The binder covered one face of a Roadblock/LC7 family protein from Myxococcota, a surface made of a helix bearing hydrophobic and basic side chains, with strands and loops alongside. The binder was a 125-residue nanobody, numbered here sequentially along its chain. All structures and binding changes were computed by a model assessing predicted interfaces; none was measured.

Target sequence: MFKEQIQKVVDALGNGYGGIIMGLDGIAVDSYVRDSGGFDINIVTMEFSFILTQVTKAAETLKIGGLEELVVKAEQLVLVMRMINEQYFLAVALPPDGNLGKCRFLMRLTAPKLLSELI

Starting nanobody: QVQLQESGGGLVQAGGSLRLSCAASGRIDDRYSMGWFRKAPGKEREFVAAIDLSDGSTYYADSVKGRFAFSRDNAKNTVYLQMNSLKPEDTAVYYCVAVAERGSGSSSGYVAIYWGQGTQVTVSS

Predicted complex (target, then binder):
Amino acid sequence: MFKEQIQKVVDALGNGYGGIIMGLDGIAVDSYVRDSGGFDINIVTMEFSFILTQVTKAAETLKIGGLEELVVKAEQLVLVMRMINEQYFLAVALPPDGNLGKCRFLMRLTAPKLLSELI
Amino acid sequence: QVQLQESGGGLVQAGGSLRLSCAASGRIDDRYSMGWFRKAPGKEREFVAAIDLSDGSTYYADSVKGRFAFSRDNAKNTVYLQMNSLKPEDTAVYYCVAVAERGSGSSSGYVAIYWGQGTQVTVSS
Repeated sequence: MFKEQIQKVVDALGNGYGGIIMGLDGIAVDSYVRDSGGFDINIVTMEFSFILTQVTKAAETLKIGGLEELVVKAEQLVLVMRMINEQYFLAVALPPDGNLGKCRFLMRLTAPKLLSELI
Repeated sequence: QVQLQESGGGLVQAGGSLRLSCAASGRIDDRYSMGWFRKAPGKEREFVAAIDLSDGSTYYADSVKGRFAFSRDNAKNTVYLQMNSLKPEDTAVYYCVAVAERGSGSSSGYVAIYWGQGTQVTVSS
């Protein structure tokens, strides 16, 4: 179950807002919200999915390999996005003082499990 | 392929210390992160600590912060978890994990994950 895997990552962070699996087309597959933090994770992630698509295209044009992750670190929110495959990504939202390193590690561990379920 | 071998577990009294080792067979490079998880009876496997081998950054669960410390020996392809001020609640099987980037375009995904067999840590009161 996708939600259970998302929940494990978000809950392990202690103060994570939530997580979502989304396609590059901006359509959510599944999500889990622990604490919204004043944000709608679906809307936030959808907006950044379009940025993620552009970064992927730039990486291809520059021949620097496929995108692995993108981190948006803003004053009110940190959003970590990690590619599961060429079509889907996992995103997790944190407060600005959240443990970004732990989040990135757990997402790296979790993404392959999500891939096997999407097939 | 990478195989992980944990060692250093055992029985210790509360307040004591243990040092866990995780030796990797095969090549580990700077694109790896390594970590420890633990599983206590009746509980789900939980995150303990991780190290990013690219810059040496370490990350800890709140329950162990200040008591546990990571270190590494690049020459031996080994990471260590120094566990101090041990409590009965730390009793668990500790698993080493290595996470490596595979690159884009892989049908297996972007990440490879390797788990060790686990080493038992028992903290008596």

At the start, the nanobody's framework and CDR loops met target Phe105, Leu106 and Leu109 on the helix, while its charged residues paired with target Glu68, Arg82 and Arg108. This design was the first lead.

## Variant 1

After p.Arg31Lys in CDR1, predicted affinity was lower. The arginine had formed a salt bridge with target Glu68 and a backbone hydrogen bond to target Arg108; the variant could not be placed reliably. Lysine kept the charge, so arginine's reach or forked tip may have mattered.

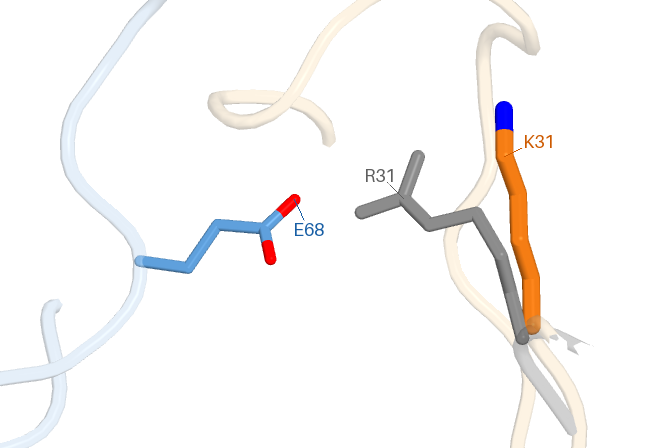
p.Arg31Lys on the lead's pose near target Glu68, with the old side chain gray, the new one orange and the target blue. Dashes in these pictures mark polar contacts in a single prediction; a bond that most other predictions lack is treated as absent in the text.

## Variant 2

As a result of p.Tyr59Arg, p.Val99Asn and p.Ser108Gln, predicted affinity decreased. Binder Tyr59 (CDR2) had rested on target Gly101 and Lys102, Val99 (CDR3) on target Phe105 and Arg108, and Ser108 (CDR3) had grazed target Leu115. No dependable pose emerged. Charge beside a lysine or polarity beside a phenyl ring could have hurt, but neither was isolated.

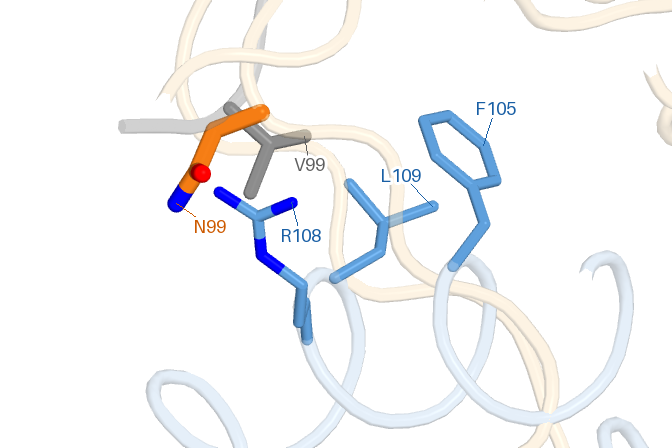
p.Val99Asn on the lead's pose, with target Phe105, Arg108 and Leu109.

## Variant 3

Compared with the current lead, the binder carrying p.Ser33Thr in CDR1 showed a predicted loss of affinity. Serine had touched target Phe105 and hydrogen-bonded to target Arg108. Threonine retained the hydroxyl yet left the pose uncertain, suggesting little room for its methyl group.

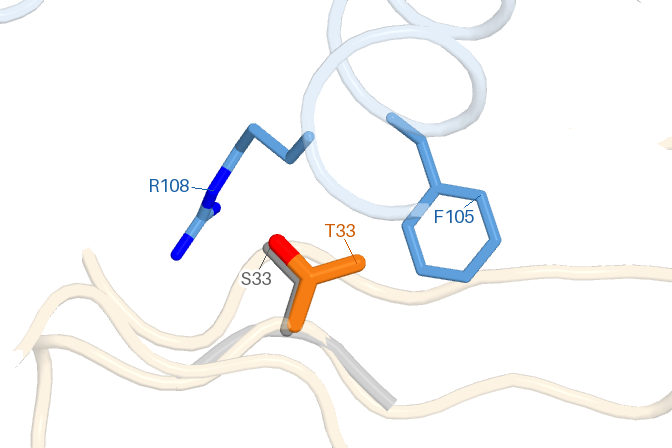
p.Ser33Thr on the lead's pose, beside target Phe105 and Arg108.

## Variant 4

After p.Gly35Ala, p.Asp52Asn and p.Ser108Asp, modelled affinity was lower. Binder Gly35 (CDR1), Asp52 (CDR2) and Ser108 had only skimmed target Phe105, Arg104 and Leu115, respectively. With no trustworthy pose for the variant, these faint contacts could not identify a cause.

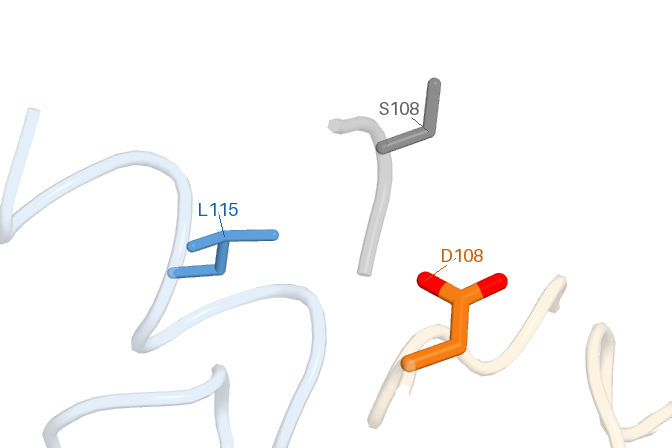
p.Ser108Asp on the lead's pose, near target Leu115.

## Variant 5

With p.Met34Phe, p.Gly35Leu and p.Tyr59Leu, expected affinity decreased. Both CDR1 positions had lain at the edge of target Phe105, and binder Tyr59 against target Gly101 and Lys102. The new complex was poorly defined; added bulk near the target's ring was one possible reason.

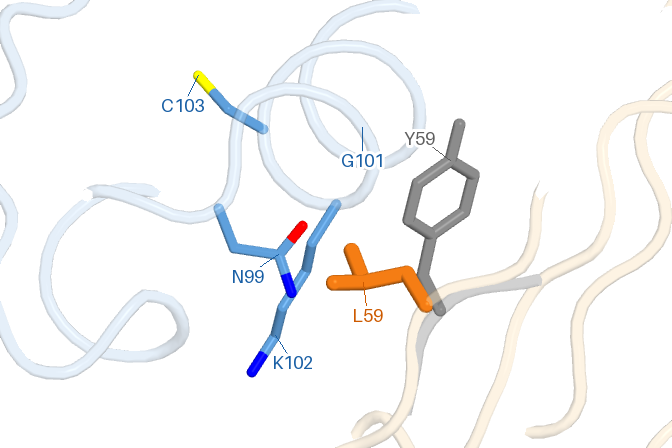
p.Tyr59Leu on the lead's pose, with target Asn99, Gly101, Lys102 and Cys103.

## Variant 6

Relative to the current lead, the binder carrying p.Met34Phe, p.Tyr59Thr and p.Val99Gln lost predicted affinity. Its placement was uncertain. An amide again replaced the valine against target Phe105 and Arg108, hinting at a nonpolar preference, though the other changes could equally have been responsible.

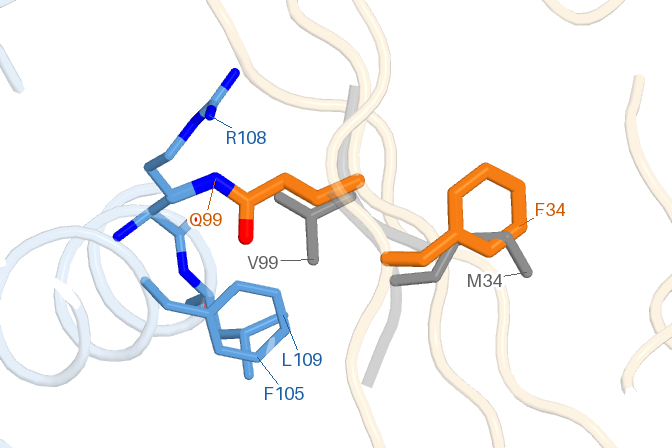
p.Val99Gln and p.Met34Phe, with target Phe105, Arg108 and Leu109.

## Variant 7

After p.Asp52Gly in CDR2, computed affinity was lower. Aspartate had only brushed target Arg104, yet its removal left no reliable pose. It may have supplied longer-range attraction to the basic helix or steadied its own loop.

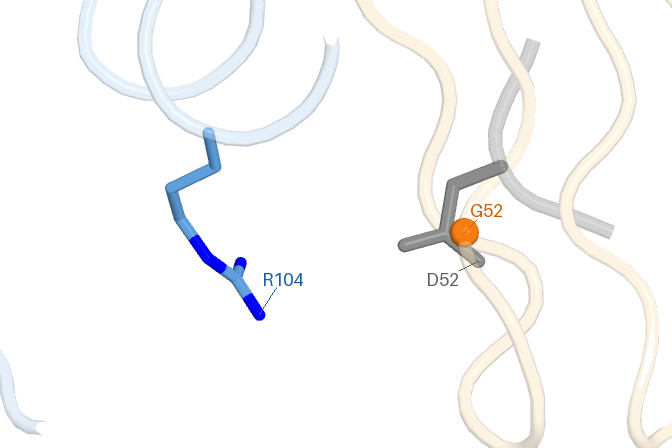
p.Asp52Gly near target Arg104.

## Variant 8

As a result of p.Met34Val, p.Tyr59Ser and p.Ser107Tyr, predicted affinity increased. In CDR3, binder Ser107 had scarcely reached target Leu115, whereas tyrosine lay against target Asn85 and Glu86. Binder Val34 remained marginal to target Phe105, and Ser59 kept target Gly101 but released Lys102. Elsewhere, binder Val97 gained contact with target Phe105, and Glu101 stopped packing against target Arg108.

The tyrosine's broad ring plausibly extended the interface, but no change was tested alone. All three were carried forward in the new lead.

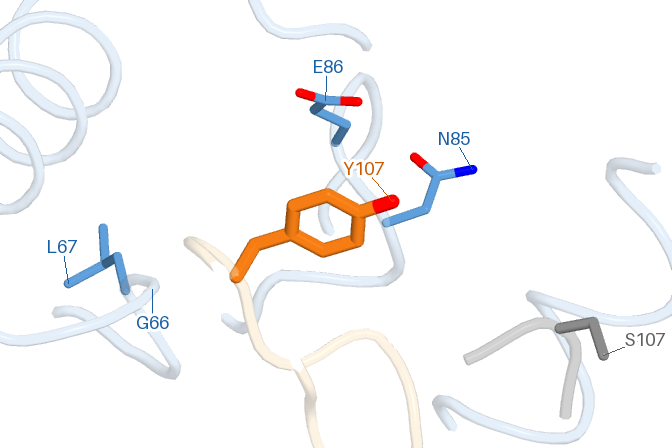
p.Ser107Tyr, with the old binder laid onto the new pose, near target Gly66, Leu67, Asn85 and Glu86.

## Variant 9

Compared with the current lead, the binder carrying p.Ser59Phe showed a predicted loss of affinity. Like serine, phenylalanine contacted target Gly101, and binder Tyr107 additionally reached target Thr56. The contacts did not explain the loss, though the larger ring found no new partner.

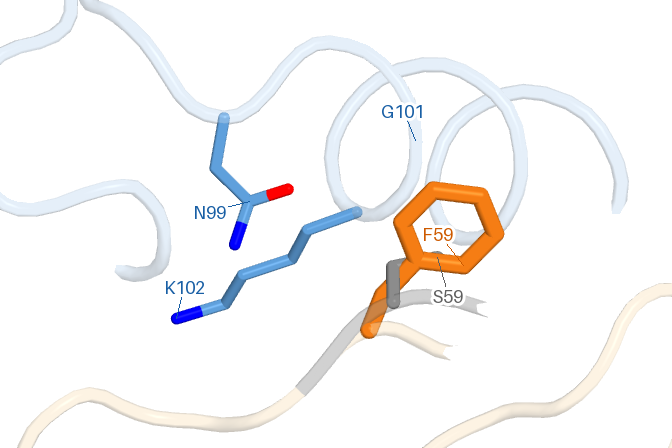
p.Ser59Phe beside target Asn99, Gly101 and Lys102.

## Variant 10

After p.Gly35Arg in CDR1, predicted affinity was far lower. Glycine had sat just at the edge of target Phe105; arginine gave no credible pose. Alanine and leucine here had also appeared in losing variants, suggesting that the target's ring needed the space glycine left.

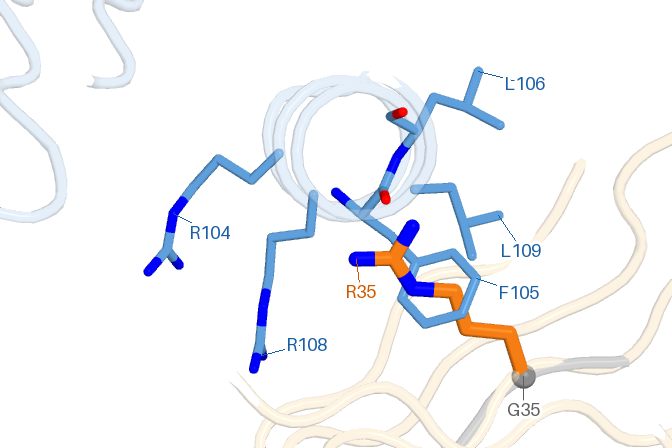
p.Gly35Arg on the lead's pose, facing target Arg104, Phe105, Leu106, Arg108 and Leu109.

## Variant 11

As a result of p.Asp30Ser in CDR1, modelled affinity increased. Neither residue made a lasting target contact, so any explanation, such as altered loop shape or charge, remained a guess. The change joined the lead.

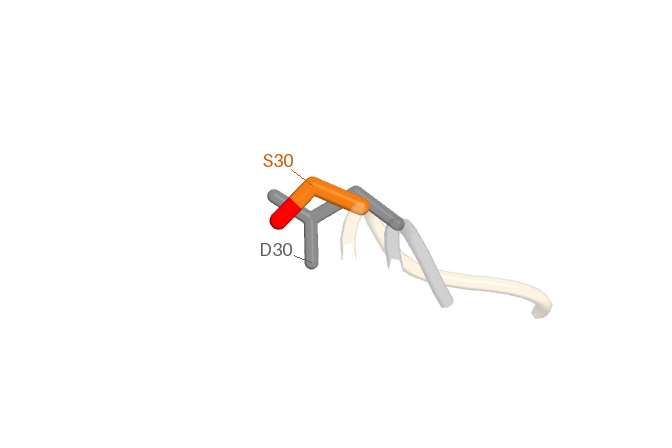
p.Asp30Ser, with no target residue close enough to draw.

## Variant 12

Against the current lead, the binder carrying p.Ile113Leu in CDR3 showed a large predicted loss of affinity. Isoleucine had nestled against target Leu109, which leucine only grazed; binder Tyr107 gained contact with target Gly66. Since the two side chains are isomers, branching shape probably mattered more than hydrophobicity alone.

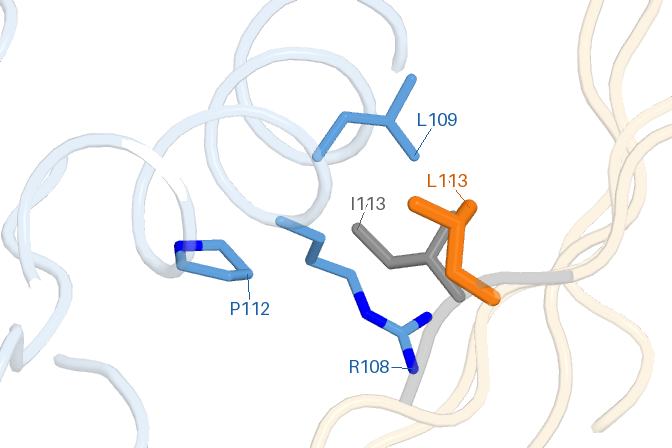
p.Ile113Leu near target Arg108, Leu109 and Pro112.

## Variant 13

After p.Val111Ala in CDR3, predicted affinity was far higher. Valine had pressed on target Pro112, while alanine hardly met it, and binder Val99 lost contact with target Phe105. Reduced contact did not itself explain the gain; the smaller residue perhaps let CDR3 settle more comfortably. This variant became the lead.

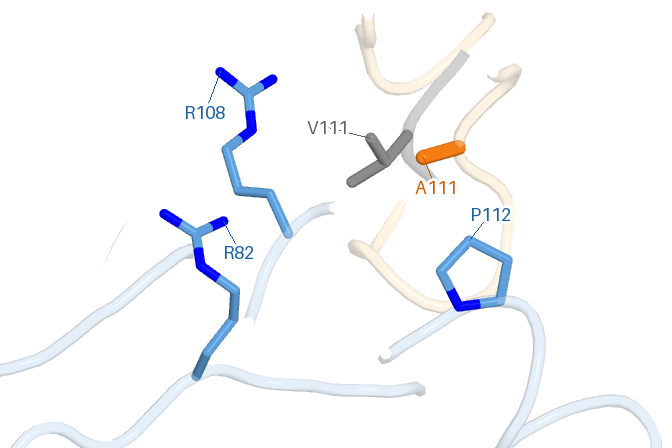
p.Val111Ala near target Arg82, Arg108 and Pro112.

## Variant 14

As a result of p.Ser104Gly in CDR3, expected affinity decreased. Neither residue held a steady target contact in this background, but the salt bridge from binder Arg31 to target Glu68 disappeared. Glycine's flexibility may have disturbed the neighboring loops.

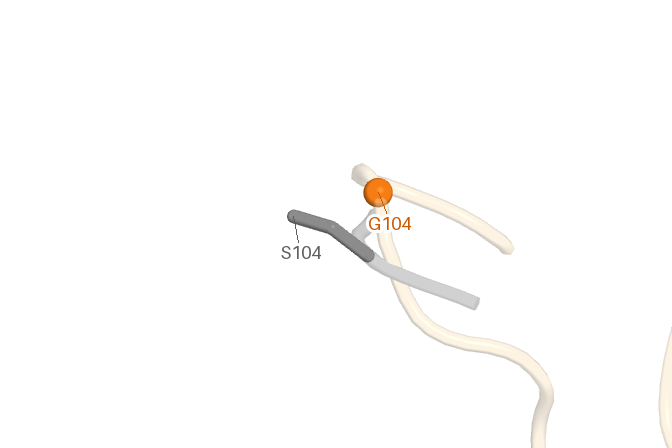
p.Ser104Gly, with no target residue within drawing range.

## Variant 15

In comparison to the current lead, the binder carrying p.Arg31Tyr, p.Asp52Gln and p.Ser108Met showed a large predicted loss of affinity. Tyrosine lost the arginine's bonds to target Glu68 and Arg108. Binder Ser108 had by now come to hydrogen-bond with target Arg82 and pair backbones with target Met83; methionine kept neither interaction. Position 52 traded a faint contact with target Arg104 for one with Arg108. Losing two polar anchors probably hurt, though their shares were inseparable.

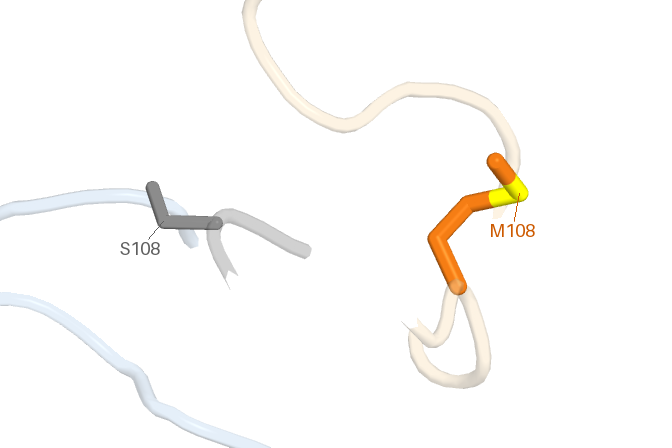
p.Ser108Met, with the old binder laid onto the new pose and no target residue near enough to draw.

## Variant 16

After p.Gly35Arg was tried on the current lead, predicted affinity was again far lower. Glycine's light contact with target Phe105 gave way to an unresolved pose, consistent with crowding at this position in both backgrounds.

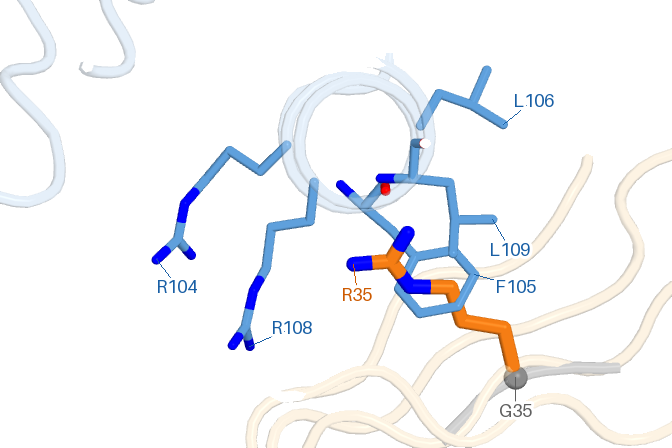
p.Gly35Arg on the lead's pose, beside target Phe105 and its neighbors Arg104, Leu106, Arg108 and Leu109.

## What the predictions favored

The best design was variant 13, carrying p.Asp30Ser, p.Met34Val, p.Tyr59Ser, p.Ser107Tyr and p.Val111Ala. Its predicted binding was far stronger than the start's, and its interface was modelled with confidence.

Final nanobody: QVQLQESGGGLVQAGGSLRLSCAASGRIDSRYSVGWFRKAPGKEREFVAAIDLSDGSTSYADSVKGRFAFSRDNAKNTVYLQMNSLKPEDTAVYYCVAVAERGSGSYSGYAAIYWGQGTQVTVSS

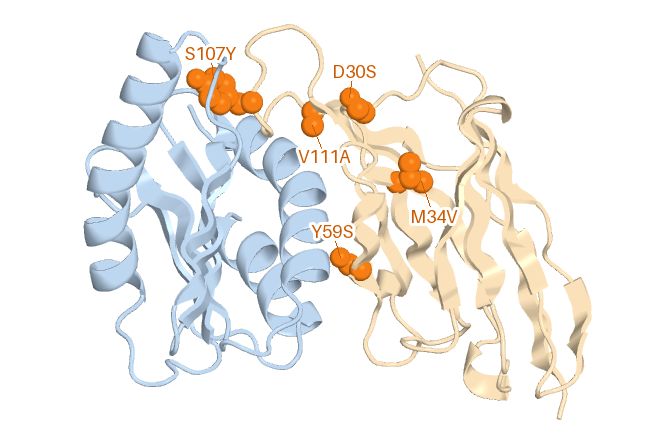
The final complex, with the target pale blue, the binder pale orange and the changed side chains as orange spheres.

The predictions favored a close-fitting nonpolar cradle for target Phe105, Leu106 and Leu109, supplied by binder Phe37, Phe47, Ala50, Val97, Val99 and the beta-branched Ile113. Around it, binder Arg31 paired with target Glu68, Ser33 hydrogen-bonded to target Arg108, and Glu101 bridged target Arg82 and Arg108. CDR3 followed the target's strand, with the backbones of binder Ser108 and Gly109 bonded to target Met83 and Ile84, and the aromatic Tyr107 covering target Met83, Asn85 and Glu86.

Small residues were preferred at binder positions 33, 35, 59 and 111, as was serine over aspartate at 30. The predictions argued against crowding target Phe105, putting glycine at binder positions 52 or 104, and assuming that conservative swaps at 31, 33 or 113 would be harmless.